# Side-chain choices for a minibinder against gene 25-like lysozyme

The site on gene 25-like lysozyme from Oscillospiraceae posed a mixed chemical problem. A helix carrying alanine, valine and leucine among charged residues lay beside a strand with accessible backbone groups, so a binder had to cover nonpolar surface while accommodating its polar neighbours.

Target sequence: MTLGEAKIQLASSTMEDAEDICECLKVLYSARAGEQGLDRDFGISLDAVDKPTSVAKALLAAEIVRKTKKYEPRVEVVRIEWDTSKVGQGVLIPKVVLRSV

Starting minibinder, 88 residues: LEFIKRSLTYFAYLLHRLVGGKEPAELEQVDPNAPLTYRKEGDSLVIRDIYGNENRFPIEKLKTEKGIDEALQYFAINYVKALLAANQ

Structure prediction before any mutation:
Amino acid sequence: MTLGEAKIQLASSTMEDAEDICECLKVLYSARAGEQGLDRDFGISLDAVDKPTSVAKALLAAEIVRKTKKYEPRVEVVRIEWDTSKVGQGVLIPKVVLRSV
Amino acid sequence: LEFIKRSLTYFAYLLHRLVGGKEPAELEQVDPNAPLTYRKEGDSLVIRDIYGNENRFPIEKLKTEKGIDEALQYFAINYVKALLAANQ
Repeated sequence: MTLGEAKIQLASSTMEDAEDICECLKVLYSARAGEQGLDRDFGISLDAVDKPTSVAKALLAAEIVRKTKKYEPRVEVVRIEWDTSKVGQGVLIPKVVLRSV
Repeated sequence: LEFIKRSLTYFAYLLHRLVGGKEPAELEQVDPNAPLTYRKEGDSLVIRDIYGNENRFPIEKLKTEKGIDEALQYFAINYVKALLAANQ
């Protein structure tokens, strides 16, 4: 299972830093942890290779929540919606809904 | 932090076993390092983590794929938030 291109939705349109936050989150969610030379923890770890889709979604959700708290603490994850249309190709596409903290 | 991943993995496997027809009382709790325990209370499944926090899920909702996905997301978001707050 791999993580497709994440979609980001901030629940509040009044945040001053919304564009910067969304760009930070796009970079964070597109990077694979362990492949960043400067910071090996930056990005999303894909430990769900041998897990069913429901387990894979749960593991990735936990990883997204944890990494968001670590690398973009100005927001918190409210929920994650999953597009499973490409699951037959081994791709899970998250829509991450966030709000300001 | 590895406890968050183990807790979610264990909960997901537990929920999949429920869909496969196993009752919560019939599920074996064999791993002494298991990150959570469970019990049936009336029509609800109660999940207790190693910190003593309890989350309650209606068993009827856990019989559908949508209900399982919602329960896993609820558990993931709230458990991680609670755990990180406790470790500040």

Binder helix 3 ran along the target helix from S54 to K69 and reached the strand at V77 and I80, while binder helix 1 met target L59. Each trial was made from, and compared with, the best design so far, called the incumbent. Every structure, gain, loss and tie described here was estimated by computation rather than measured.

## 1. I77->F

Binder I77, on helix 3, rested against target V65 and R79. With phenylalanine in its place, the design ranked lower than the start, which remained the incumbent. The variant had no reliable modelled position on the target. The rigid ring may have fitted poorly between the target's helix and strand.

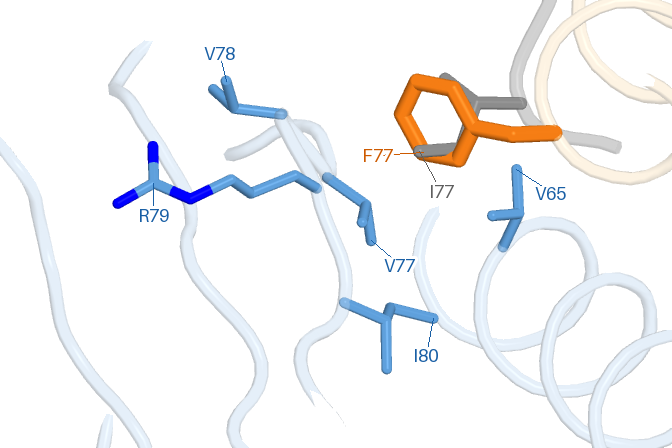
I77->F near target V65, V77, V78, R79 and I80, with the old side chain gray, the new one orange and target residues blue. Each close-up shows one of several predicted models, with close polar atoms joined by dashes; the text follows the consensus of the predictions, so the two can differ.

## 2. D69->T/A76->F

On binder helix 3, D69 formed a salt bridge with target K57, and A76 grazed target A58, A61 and A62. The double change ranked far lower and gave no dependable complex. Threonine removed a complementary charge, and phenylalanine probably crowded the closely spaced helices, but their effects could not be separated.

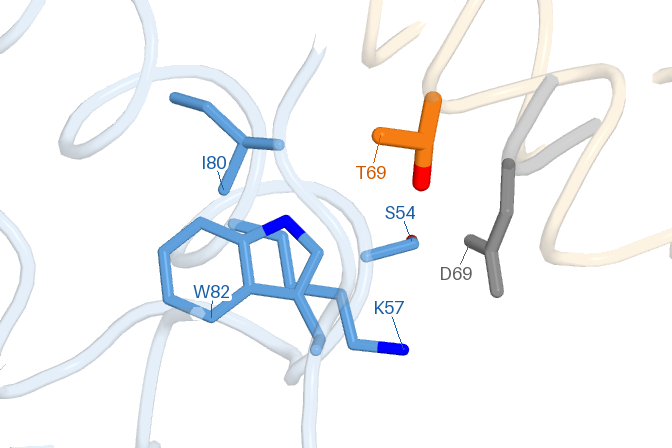
D69->T with target S54, K57, I80 and W82.

## 3. L72->G

Glycine replaced binder L72, which lay against target S54. This variant was predicted to bind far more weakly, and its placement was uncertain. Glycine offers no side chain for packing and tends to destabilize helices, either of which could have hurt helix 3.

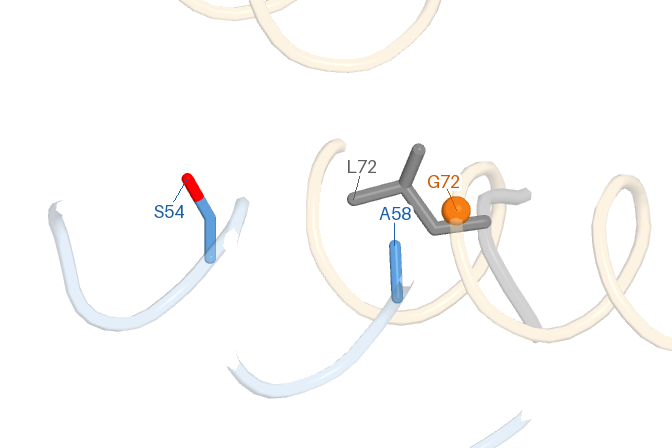
L72->G beside target S54 and A58.

## 4. D69->E

This change lengthened binder D69, the partner of target K57, by one methylene group. The ranking was essentially unchanged, and the start was retained. E69 kept the salt bridge and also touched target S54, suggesting that either acid could reach the flexible lysine.

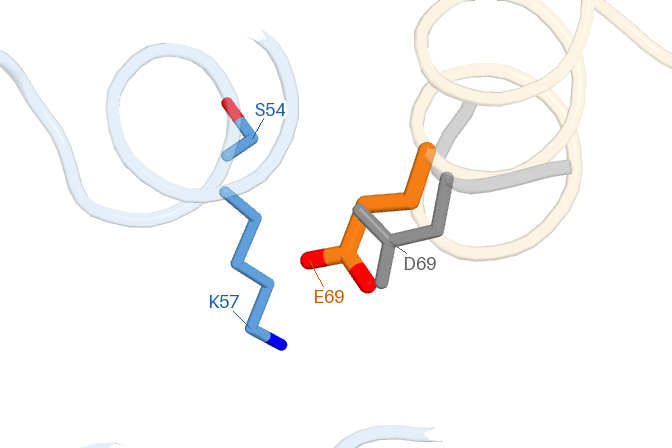
D69->E beside target S54 and K57.

## 5. Q73->W

Binder Q73, on helix 3, leaned on target I80 and hydrogen-bonded to its backbone. Tryptophan here ranked far lower, with no trustworthy arrangement of the two chains. Glutamine's slender amide can both donate and accept hydrogen bonds, and a bulky indole probably could not meet the strand in the same way.

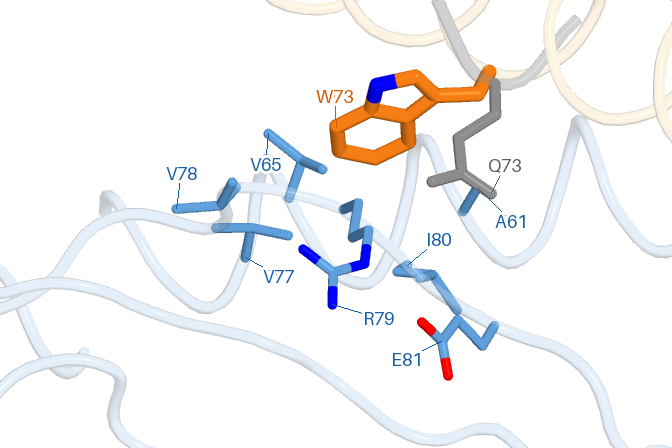
Q73->W among target A61, V65 and V77 through E81.

## 6. D69->E/V80->Y

The longer acid opposite target K57 was combined with tyrosine at binder V80, which sat against target A62, V65 and R66. The pair ranked lower, and its contacts could not be assigned. Because D69->E alone had been neutral, tyrosine was the likelier cause, perhaps too large for the space over the target helix.

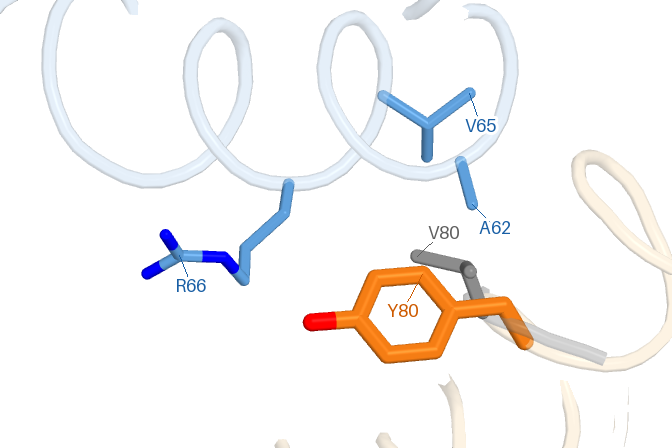
V80->Y with target A62, V65 and R66.

## 7. Q73->Y

Tyrosine was tried at binder Q73, the residue bonded to the backbone of target I80. Predicted binding was much weaker, and no convincing complex emerged. Both aromatics tried here carried a hydrogen-bond donor, so the position seemed to depend on glutamine's shape and geometry as well as its polarity.

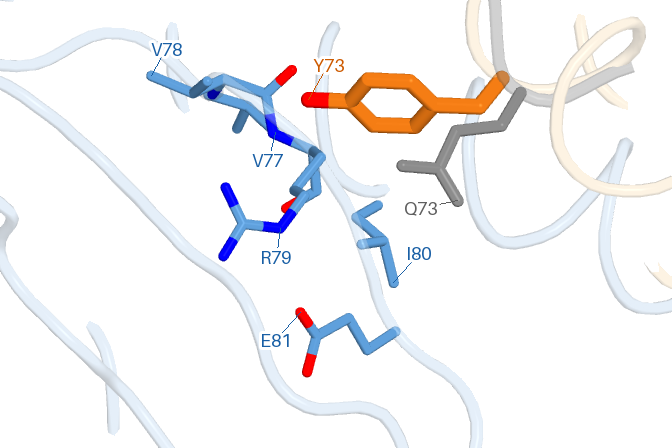
Q73->Y laid onto the earlier design's pose, near target V77 through E81.

## 8. K5->Q/T9->K

On binder helix 1, K5 formed a salt bridge with target D47 and touched target L59, while T9 had no consistent partner. Together the changes ranked higher and gave a new incumbent. Q5 stayed against L59 without the salt bridge, and K9 only brushed target K51 and L59. These contacts did not explain the gain, and neither change was tested alone.

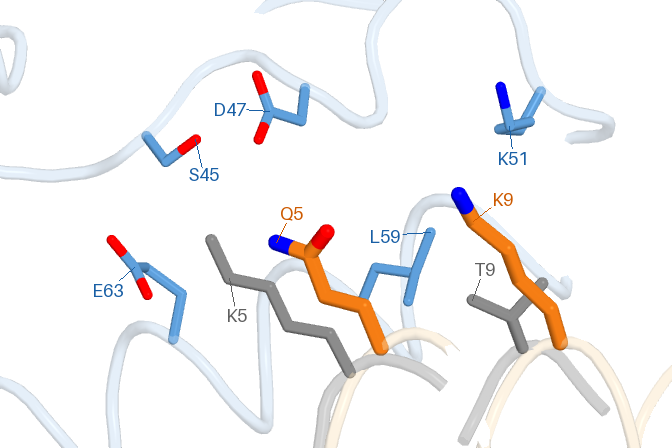
K5->Q/T9->K with target S45, D47, K51, L59 and E63.

## 9. L84->K

Lysine replaced binder L84, which lay against target K69 near the end of helix 3. The result ranked far lower than the incumbent and could not be placed reliably. Leucine can pack along a lysine's hydrocarbon stem, whereas a second lysine probably brought repulsion from target K69 and nearby R66.

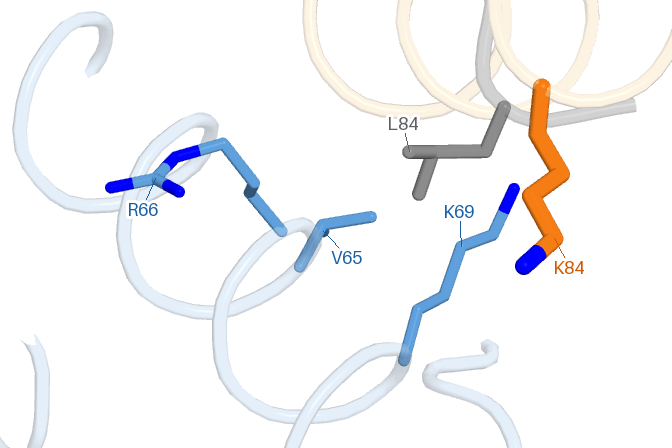
L84->K near target V65, R66 and K69.

## 10. I4->L

Binder I4, on helix 1, made only glancing contact with target A62. Its isomer leucine was predicted to bind more tightly and was carried forward. L4 packed against target L59, and binder L84 gained contact with target R66. Meanwhile binder V80 lost touch with target V65, and binder K81 lost its hydrogen bond to the backbone of target V77. Leucine branches farther from the backbone and favors helices, which may have helped it cover L59.

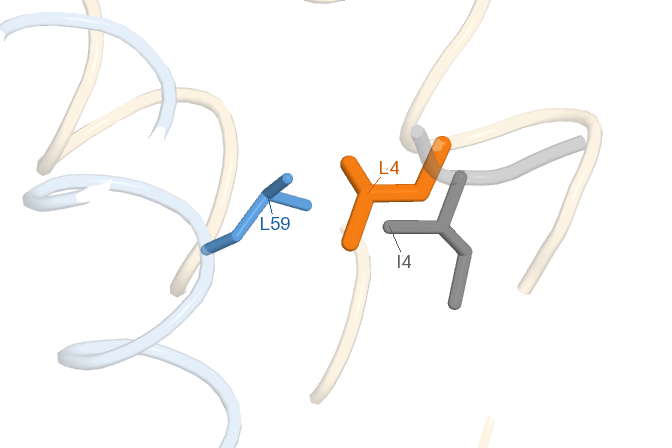
I4->L beside target L59, with the old binder laid onto the new pose.

## 11. L72->R

Arginine took the place of binder L72 against target S54. The design ranked far lower, leaving its binding geometry unresolved. A long cation may have been unwelcome near target K57. Taken with the glycine result, this suggested a need for moderate nonpolar bulk.

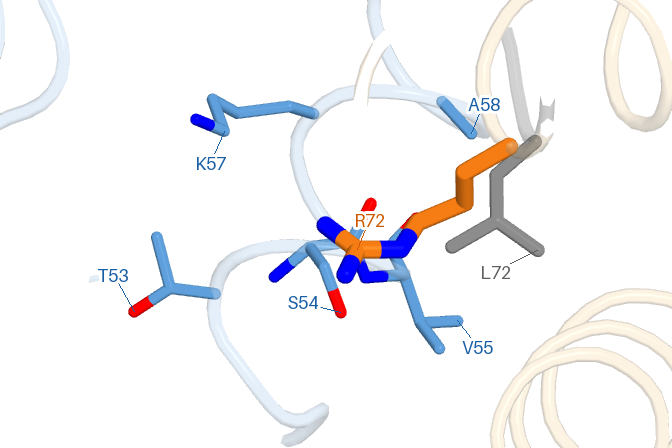
L72->R laid onto the earlier design's pose, near target T53, S54, V55, K57 and A58.

## 12. L4->K/V80->Y

This trial altered binder L4, which covered target L59, and binder V80, which met target A62 and R66. The variant was predicted to bind much more weakly, with no credible model of the interface. Tyrosine was already suspect from trial 6, and lysine may have added the cost of placing charge against a nonpolar patch. Their separate shares remained unknown.

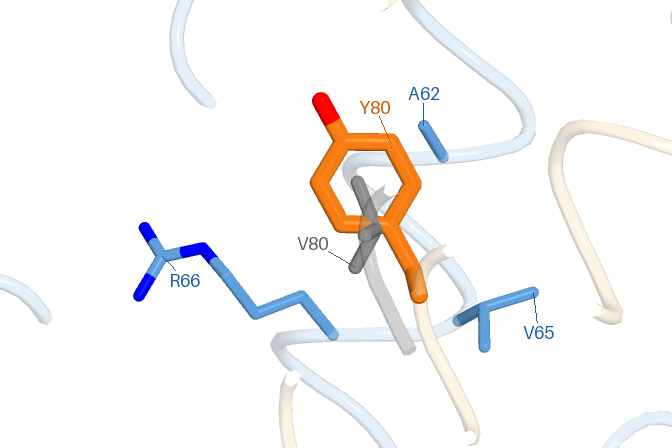
V80->Y beside target A62, V65 and R66.

## 13. V80->Q

Binder V80, facing target A62 and R66, was next changed to glutamine. The design ranked far lower and had no well-defined placement. Glutamine and tyrosine are both longer and more polar than valine, so this spot appeared to prefer a compact hydrophobic group.

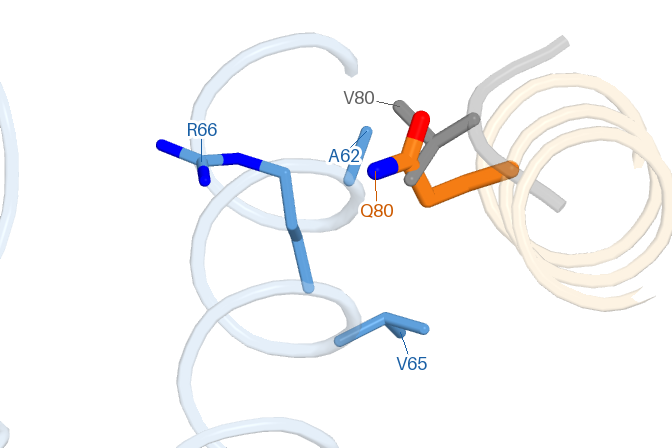
V80->Q beside target A62, V65 and R66.

## 14. L83->E

Binder L83, on helix 3, had no persistent contact with the target. Glutamate there ranked higher and joined the incumbent. E83 formed a salt bridge with target R66, plausibly putting an idle edge position to use. Elsewhere, binder D69 gained a hydrogen bond to target S54, and binder Q73 and V80 gained packing against target I80 and V65, respectively. Binder Q73 lost a hydrogen bond to target W82, and binder L84 lost contact with R66, so the new charge pair may not have acted alone.

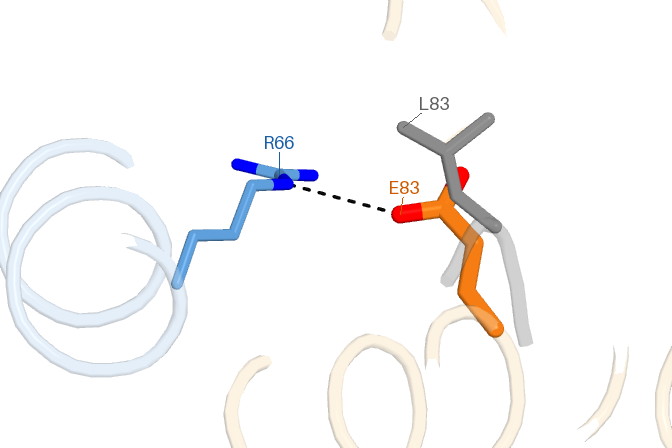
L83->E with target R66.

## 15. L4->F

Phenylalanine replaced binder L4 against target L59. The two designs ranked about level, so leucine stayed. F4 reached both target L59 and A62, but binder Q5 no longer touched L59. The position evidently had room for a larger hydrophobic group, with the added contact perhaps offset by the lost one.

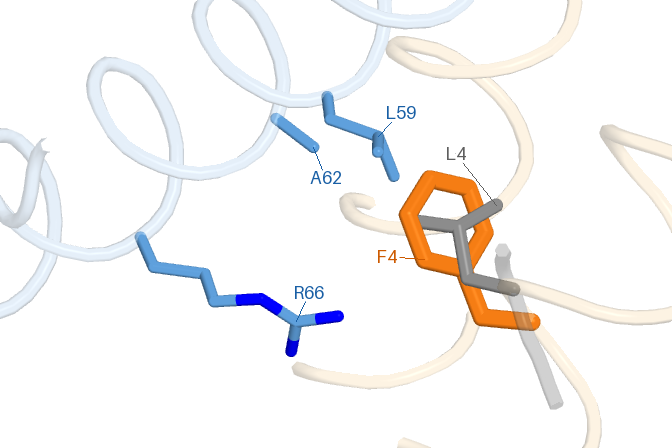
L4->F near target L59, A62 and R66.

## 16. A76->R

In the incumbent, binder A76 sat against target A58. With arginine there, predicted binding was far weaker and the complex could not be modelled with confidence. Facing alanines let helices approach closely, and arginine probably obstructed that approach, as phenylalanine may have done in trial 2.

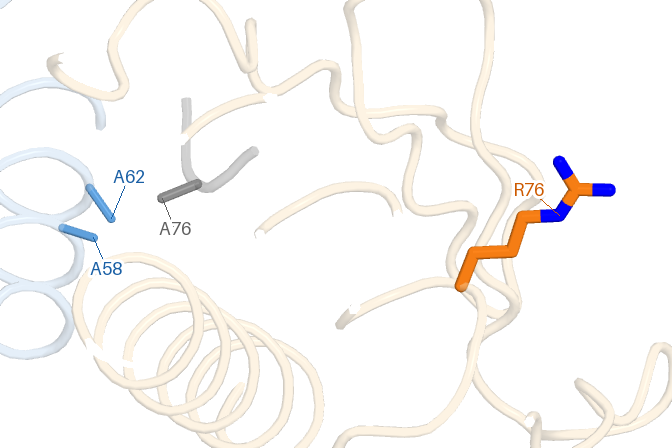
A76->R laid onto the earlier design's pose, beside target A58 and A62.

## 17. L4->Q

Binder L4, still covering target L59, was exchanged for glutamine. This variant ranked far lower. Q4 hydrogen-bonded to target R66, but neither it nor binder Q5 packed against L59. Binder Q73 traded its packing against target I80 for a hydrogen bond to target W82, while binder D69 and I77 picked up packing against target S54 and A61, respectively. The new contacts apparently could not compensate for the lost nonpolar cover.

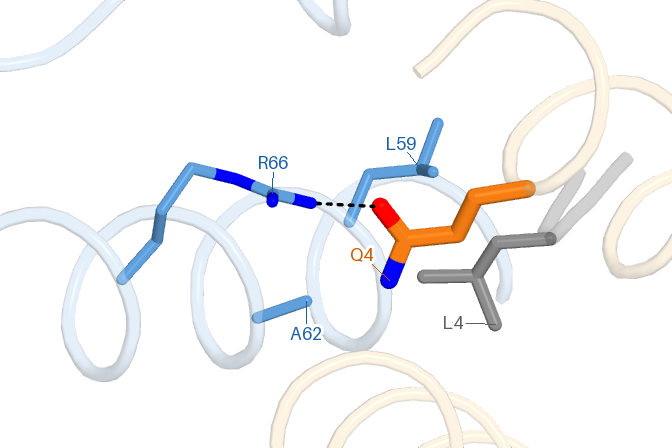
L4->Q near target L59, A62 and R66.

## 18. K81->Y

In the incumbent, binder K81 on helix 3 formed a salt bridge with target E76 and a hydrogen bond to the backbone of target V77. The tyrosine variant was predicted to bind more tightly and was kept. Y81 preserved the backbone bond and lay against target V65 and E76. The ring's packing probably outweighed the lost salt bridge, since charge pairs exposed to water often contribute little.

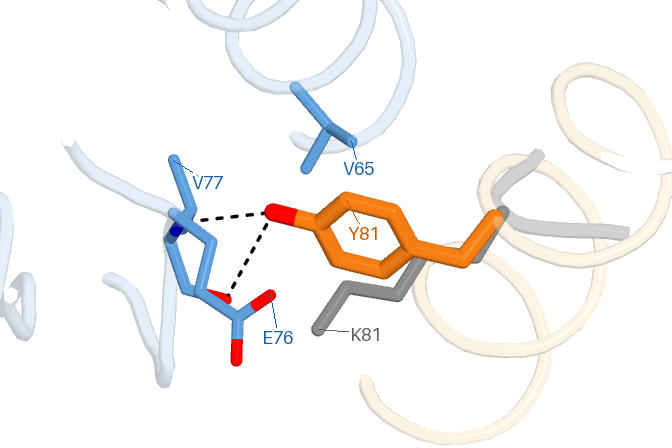
K81->Y with target V65, E76 and V77.

## The final design and the target's preferences

The best design combined I4->L/K5->Q/T9->K/K81->Y/L83->E. It ranked far higher than the start, and its interface was predicted with confidence.

Final sequence: LEFLQRSLKYFAYLLHRLVGGKEPAELEQVDPNAPLTYRKEGDSLVIRDIYGNENRFPIEKLKTEKGIDEALQYFAINYVYAELAANQ

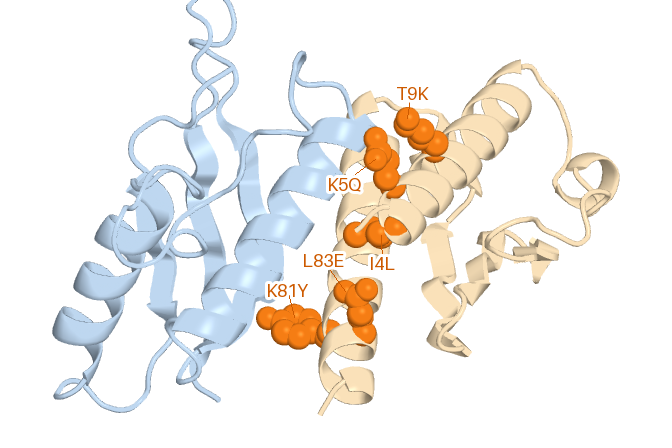
The final complex, with the target pale blue, the binder pale orange and side chains that differ from the start as orange spheres.

Binder helix 3 carried most of the modelled interface. The predictions favored a small residue at A76, opposite target A58, and a compact hydrophobic one at V80, over target A62, V65 and R66. Around these they favored aliphatic side chains at binder L72, I77 and L84, against target S54, V65 and K69, respectively. On helix 1, binder L4, Q5 and L8 covered target L59, with leucine or phenylalanine preferred at position 4.

The favored polar residues had specific partners. An acid of either length at binder position 69 paired with target K57, and glutamate at 83 paired with target R66. Binder Q73 and Y81 each combined packing with a hydrogen bond to the target strand's backbone, at I80 and V77, respectively.

The predictions argued against aromatics at binder positions 73 and 77, bulk at 76, longer or more polar groups at 80, glycine at 72, polar side chains at 4, and positive charge at 72 or 84, close to the target's own lysines.